# Fitting a nanobody to a DUF1934 domain

The site on this bacterial DUF1934 domain-containing protein poses a mixed chemical problem. Its strands and loops place hydrophobic side chains among charged ones, so a nanobody must cover greasy surface while offering partners to the polar groups it takes out of water.

Target sequence: MKMGGIEIYRNIYIKEQQWINRLMDVEFRGRDILLKQFSKAKIIYKQEYAFISLKFKIEGEIEPYPYRVRVPVEMRAFQTSTAPIVFLLHVVNGVIDELEIITADLTQIDADSIKLEKVEYEVNQEVVVKK

Starting nanobody: EVQVVESGGGLVQPGGSLRLSCAASGFSFSTDLILLGWYRQAPGNQHERVAIINSQGLTIYPDSVKGRFTISRDNAKNTGYLQMNSLKSEDTAVYYCATLVNRPGSGIRTYWGQGTQVTVSS

Backbone model:
Amino acid sequence: MKMGGIEIYRNIYIKEQQWINRLMDVEFRGRDILLKQFSKAKIIYKQEYAFISLKFKIEGEIEPYPYRVRVPVEMRAFQTSTAPIVFLLHVVNGVIDELEIITADLTQIDADSIKLEKVEYEVNQEVVVKK
Amino acid sequence: EVQVVESGGGLVQPGGSLRLSCAASGFSFSTDLILLGWYRQAPGNQHERVAIINSQGLTIYPDSVKGRFTISRDNAKNTGYLQMNSLKSEDTAVYYCATLVNRPGSGIRTYWGQGTQVTVSS
């Protein structure tokens, strides 16, 4: 049934929103602009062995992210018995494009078992908030 | 001081081959490298992961490049590679190397190169 291969964007589910909230829980320039984009976003969810992909589509008016940064923020979530899980937010042409979630050792990812209690962030140097 | 620099891009005819290099300094592949990945971005297209290799040599490819692209690493040269065979016009993109690295005192960090252009003329 290849005709059922039409990509359909849907609302973000609670678990996916928890991932996004945890990722965005670090200060960086233009974070509020990206948060507004997430609030208007629908997603396509895909899982491929070691990877989860949330592809975003913004509905309505878009305020573009003004910094030319491919990945403004990254998060590493430490697990108790497996390697860390890496979260990469891709921004393309000023718009959230994809949240890529990958096991650091390329073992199969279990979306229901991802722990977010202990995380570390990497903020792109161009958008670090300087004190 | 950590640097990751891609090279080896260029213009090639459909069906041709290129080998991209990802040279790293400031950390050691053999002791510090967790993951090495190649990503690409074409004009108007979104980011696409095209190859990943872990510290144990396990590799993963999406269907779009499987059988045509091969990722590898040479710990002695502190360099990763992407061998690209049977190139198609759809492979035209800027290719980026990304390294996930664990260094004592720095923690786990990702380092990205600035990209190298691959153009497959049809």
């Amino acid at each position: 049934m290849k005709m059922g291969g039409i990509e359909i964007y849907r609302n973000i589910y609670i678990k996916e929103q928890q991932w996004i909230n945890r990722l965005m829980d670090v200060e960086f320039r233009g974070r509020d602009i990206l948060l507004k984009q997430f609030s208007k976003a629908k997603i396509i969810y895909k899982q491929e062995y070691a990877f989860i992909s949330l592809k975003f589509k913004i509905e309505g008016e878009i305020e573009p992210y003004p910094y030319r940064v491919r990945v403004p923020v990254e998060m590493r979530a430490f697990q108790t018995s497996t390697a860390p899980i890496v979260f990469l937010l891709h921004v393309v042409n000023g718009v959230i494009d994809e949240l890529e979630i990958i096991t650091a050792d390329l073992t199969q990812i279990d979306a229901d078992s991802i722990k977010l209690e202990k995380v570390e962030y990497e903020v792109n140097q161009e958008v670090v908030v300087k004190k | 001081e950590v640097q990751v620099v891609e090279s080896g891009g260029g213009l090639v005819q459909p069906g041709g081959s290129l080998r991209l290099s990802c040279a790293a300094s400031g950390f050691s592949f053999s002791t510090d490298l967790i993951l090495l990945g190649w990503y690409r971005q074409a004009p108007g297209n979104q980011h696409e992961r095209v190859a990943i290799i872990n510290s144990q040599g396990l590799t993963i490819y999406p269907d779009s490049v499987k059988g045509r692209f091969t990722i590898s690493r040479d710990n002695a040269k502190n360099t990763g590679y992407l061998q690209m065979n049977s190139l198609k016009s759809e492979d035209t993109a800027v290719y980026y190397c990304a390294t996930l690295v664990n260094r004592p005192g720095s923690g786990i960090r990702t380092y990205w190169g600035q990209g190298t252009q691959v153009t497959v003329s049809s």

Numbering runs sequentially along each chain, not by an antibody scheme. Every structure and effect on binding here comes from computation, not experiment. Each mutant is compared with the parent sequence, the best design so far, and all swaps are in the binder.

## L35->A

After L35->A, the binder is predicted to hold the target far more loosely than the parent sequence does. In CDR1, L35 rests against target loop residues A104 and L106. Alanine probably cannot reach across this hydrophobic patch, although the mutant yields no reliable complex to inspect.

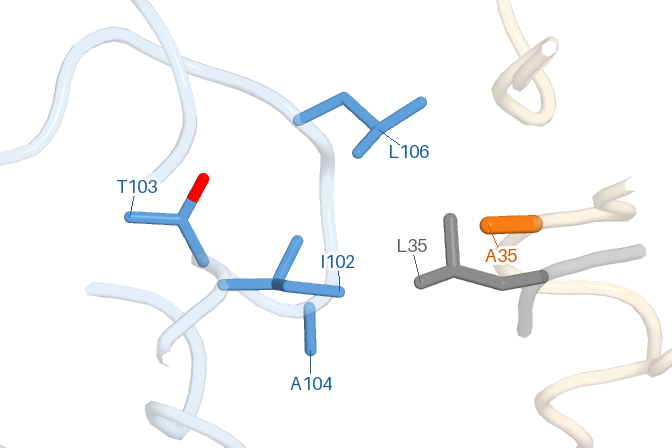
L35->A, with the old side chain gray, the new one orange, and target residues I102, T103, A104 and L106 blue. In every panel, a dashed line is a polar contact in that particular model; the text follows the consensus of the predictions, so the two can differ.

## I60->A

For I60->A, the predicted consequence for complex formation is a loss. I60, in CDR2, lies against the target's F51, whereas alanine makes no lasting contact. The larger side chain is probably needed to cover that ring.

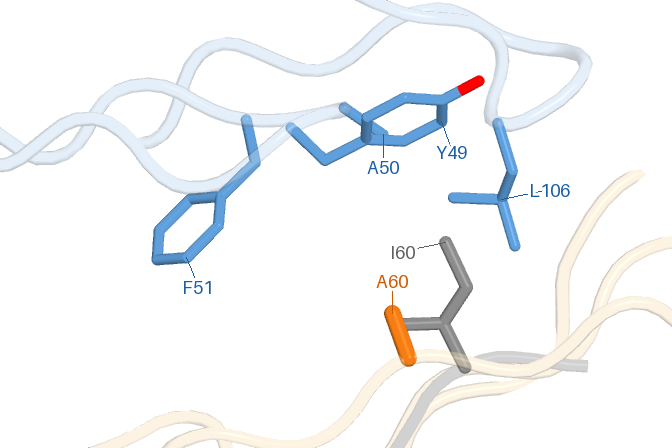
I60->A beside target residues Y49, F51 and L106.

## L35->V + R109->I

This pair seems to hurt predicted binding badly. Valine shortens the side chain facing target A104 and L106, while isoleucine cannot form the salt bridge from CDR3's R109 to target E122. No dependable structure emerges, and either swap could be responsible.

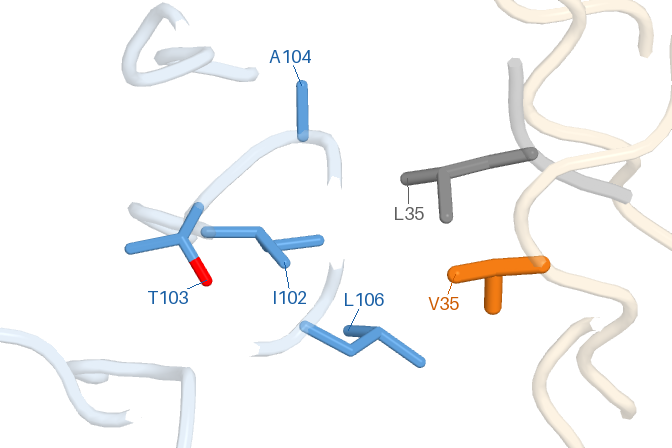
L35->V beside target residues I102, A104 and L106.

## R109->L + T110->I

After these swaps, the modelled grip is much looser and the binder's placement is uncertain. In the parent sequence, R109 pairs with target E122 and T110 hydrogen-bonds to target E74. Hydrocarbon side chains can do neither, which may leave both carboxylates poorly satisfied.

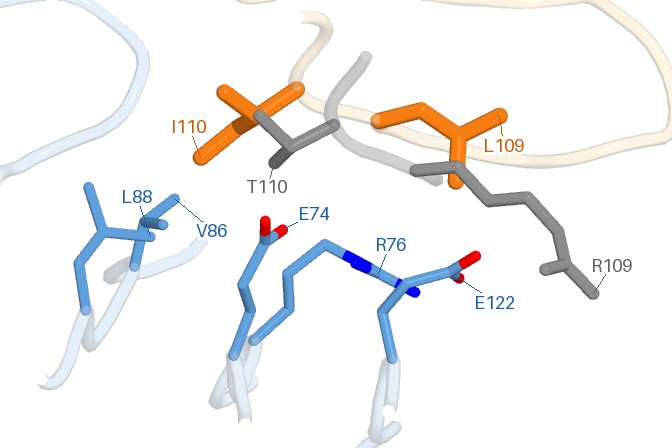
R109->L + T110->I near target residues E74, R76 and E122.

## T110->Y

The computed consequence of T110->Y for complex formation is little or no difference. Tyrosine gives up threonine's hydrogen bond to target E74 and leans on target strand residues V86 and L88 instead. Hydrophobic contact plausibly offsets the lost polar one. The parent sequence keeps T110.

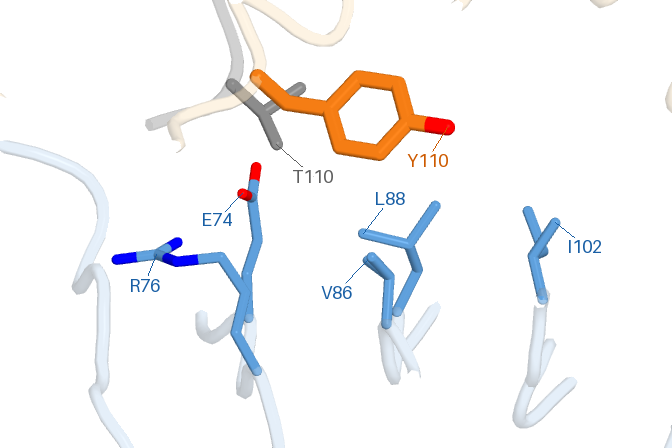
T110->Y among target residues E74, V86 and L88.

## I53->P + L58->I

Together these swaps appear to weaken predicted binding severely. Both original CDR2 residues only graze target L106, so direct contacts explain little, and the mutant cannot be placed with confidence. Proline, which lacks a backbone NH, might distort CDR2.

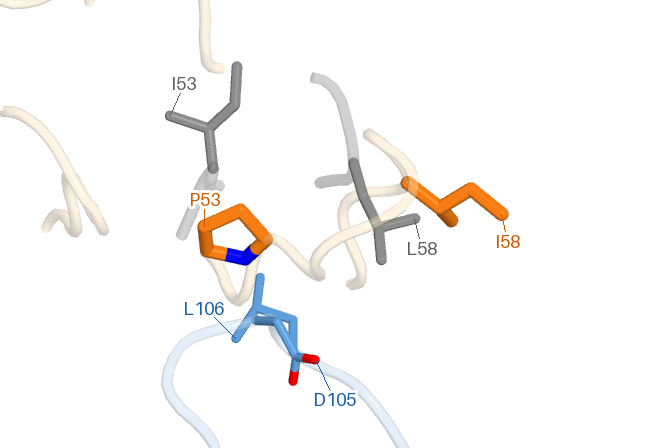
I53->P + L58->I laid onto the parent's pose, near target D105 and L106.

## L100->F + I108->R

With both swaps, the binder is expected to hold on far more loosely, and its position is unresolved. The parent's L100, in CDR3, sits against target V86 and A104, while I108 lies along target R76 and hydrogen-bonds to it through the backbone. Phenylalanine may crowd the first site, or arginine may repel R76.

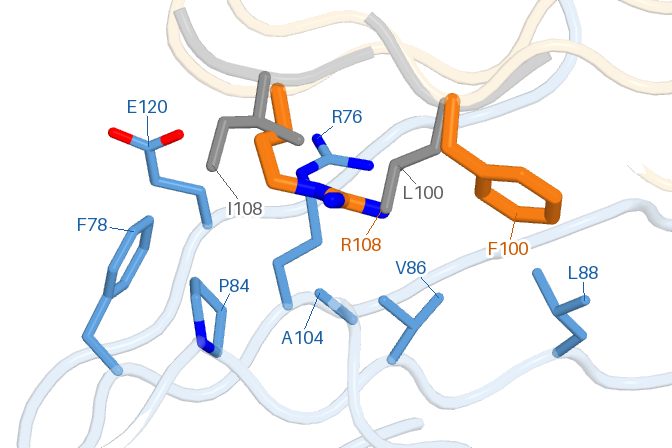
L100->F + I108->R laid onto the parent's pose, near target R76, V86 and A104.

## N54->I + T110->N

The predicted result for complex formation is a large loss, with no trustworthy structure. N54, in CDR2, touches target L106 and hydrogen-bonds to the backbone of target D105, a bond isoleucine's side chain cannot make. T110->N may also disturb the bond to target E74. Since T110->Y sheds that bond harmlessly, position 54 is the likelier cause, though it is not tested alone.

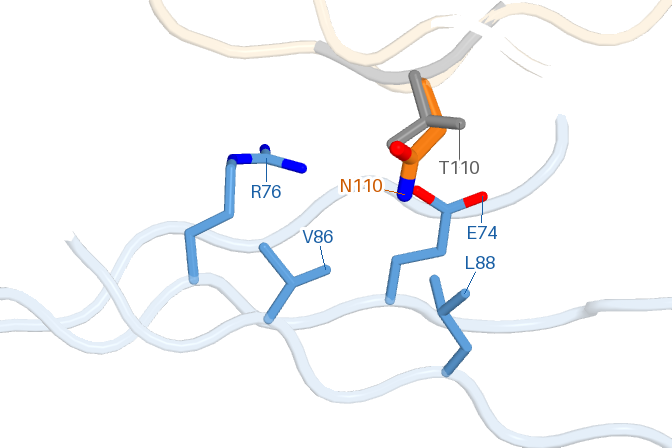
T110->N laid onto the parent's pose, near target E74, R76, V86 and L88.

## L35->W + R109->N

This combination seems very harmful to modelled binding. Tryptophan may be too bulky for leucine's place against target A104 and L106, and asparagine lacks the charge that pairs with target E122. The mutant has no settled geometry, and the two effects cannot be separated.

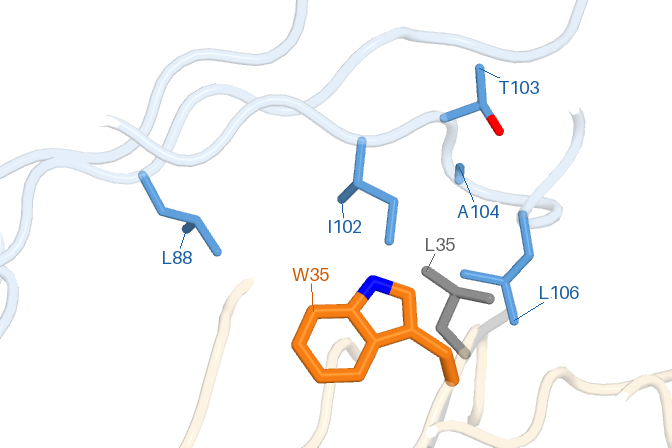
L35->W beside target residues L88, I102, A104 and L106.

## I34->G

After I34->G, the binder is predicted to hold the target more tightly than the parent sequence does. I34, in CDR1, presses on target A104, which glycine hardly reaches. Elsewhere, however, binder L35 gains contact with target D105, and binder I108 with target P84. Removing a branched side chain may let the binding loops settle closer. G34 is carried forward in the new parent sequence.

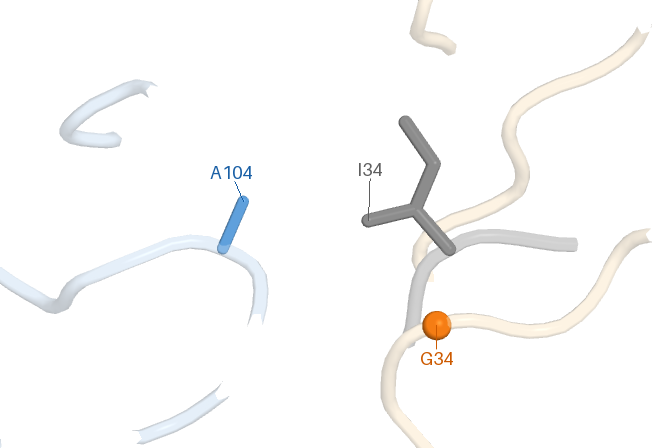
I34->G beside target residue A104.

## R109->N + T110->R

The computed consequence of this pair is a large loss in complex formation. The parent's R109 bridges to target E122, though it lies near the like-charged target R76, and T110 bonds to target E74. Moving arginine one position along may sacrifice both interactions, but no reliable model shows where it would go.

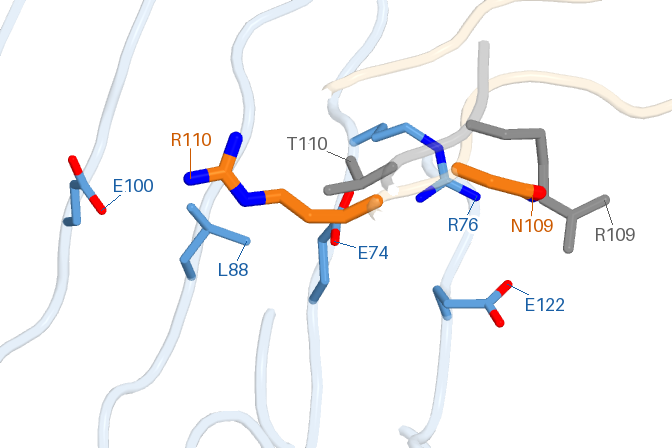
R109->N + T110->R near target residues E74, R76 and E122.

## I53->L + L100->T

These swaps seem to damage predicted binding heavily, leaving the complex ill defined. I53 only brushes target L106, whereas L100 covers target V86 and A104. Smaller, polar threonine probably suits that patch poorly, although an effect of I53->L on CDR2's shape remains possible.

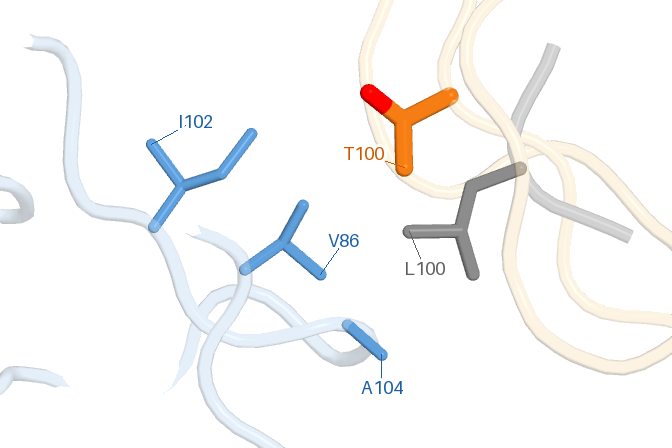
L100->T beside target residues V86, I102 and A104.

## L58->S

After L58->S, the expected hold is far looser. Local contacts do not explain this, since leucine and serine both just skim target L106. The losses appear in the binder's framework: N45 leaves target V92 and N93, and H47 loses its hydrogen bond to target E98. Position 58 may therefore influence how the whole nanobody sits.

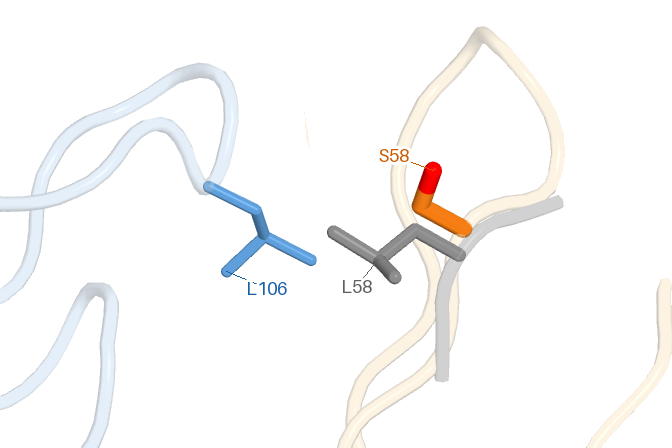
L58->S beside target residue L106.

## I108->Q + T110->H

For this mutant, the modelled effect on complex formation is a steep loss, without a dependable placement. Glutamine puts a polar group where I108 meets target R76 and P84, and histidine changes the partner of target E74. Because position 110 tolerates tyrosine, bulk there is unlikely to be the whole explanation.

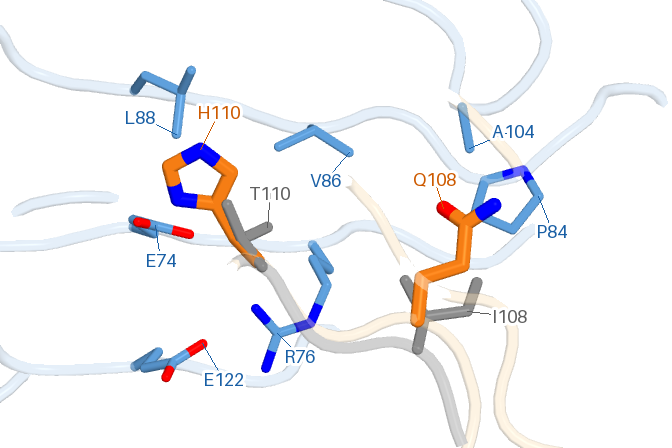
I108->Q + T110->H laid onto the parent's pose, near target E74, R76 and P84.

## I52->T + L100->G

This pair appears to hurt computed binding greatly. In the parent sequence, CDR2's I52 meets target L106, and L100 meets target V86 and A104. Both swaps strip away hydrophobic surface, a plausible cause, although the mutant's own contacts remain uncertain.

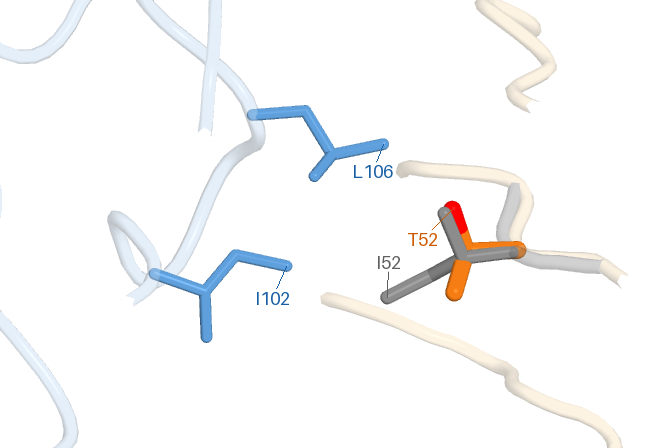
I52->T laid onto the parent's pose, near target I102 and L106.

## L58->F + S106->V

After these swaps, the binder is predicted to hold on more tightly than the parent sequence does. Where leucine scarcely reaches target L106, F58 lies against both that residue and target Y49. The binder's position 106, in CDR3, makes no persistent contact as serine or valine, and its R109 loses the salt bridge to target E122. The aromatic contact is the more visible explanation, but neither swap is tested alone. Both are kept.

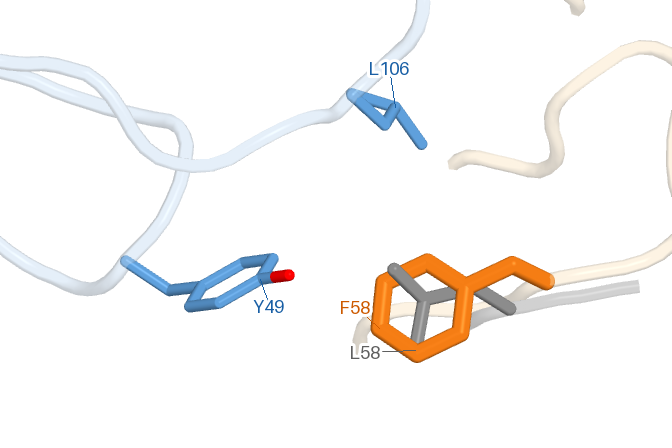
L58->F beside target residues Y49 and L106.

## I34->G + L58->F + S106->V

The best design in the series combines these swaps. Its complex is modelled with confidence, and its predicted binding is far better than that of the starting nanobody.

Final sequence: EVQVVESGGGLVQPGGSLRLSCAASGFSFSTDLGLLGWYRQAPGNQHERVAIINSQGFTIYPDSVKGRFTISRDNAKNTGYLQMNSLKSEDTAVYYCATLVNRPGVGIRTYWGQGTQVTVSS

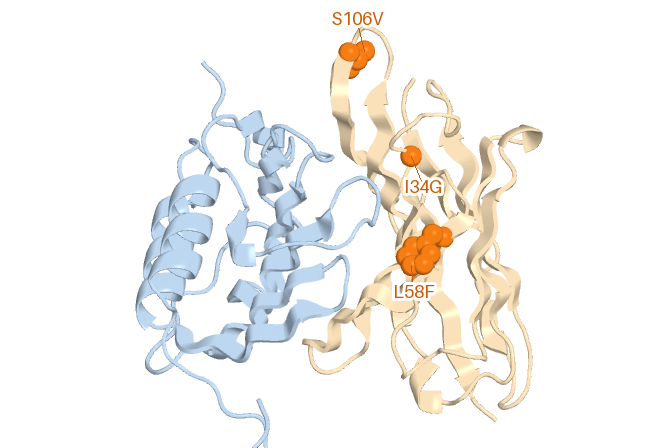
The whole final complex, with the target pale blue, the binder pale orange, and the side chains changed by I34->G + L58->F + S106->V as orange spheres.

## What this target wants

The predictions favor hydrophobic cover for target Y49, F51 and the A104 to L106 loop, supplied by binder L35, I52, F58 and I60. In CDR3, they favor aliphatic side chains at 100, against target V86, and at 108, along target R76, F78 and P84. At binder position 34, they prefer glycine to isoleucine.

Polar partners complete the modelled interface. Binder N54 bonds to the backbone of target D105. In the framework, which these mutants leave unchanged, Y39 and R49 engage target E100, H47 bonds to target H90 and E98, N45 to target N93, and W112 to target E74. Binder position 110 accepts threonine or tyrosine. The R109 salt bridge appears dispensable, yet every mutant replacing that arginine fares much worse, always alongside a second swap.

The predictions argue most directly against alanine at binder positions 35 or 60 and serine at 58. Paired swaps suggest, less conclusively, avoiding proline at 53, large aromatics at 35 or 100, and polar side chains at 52, 100 or 108.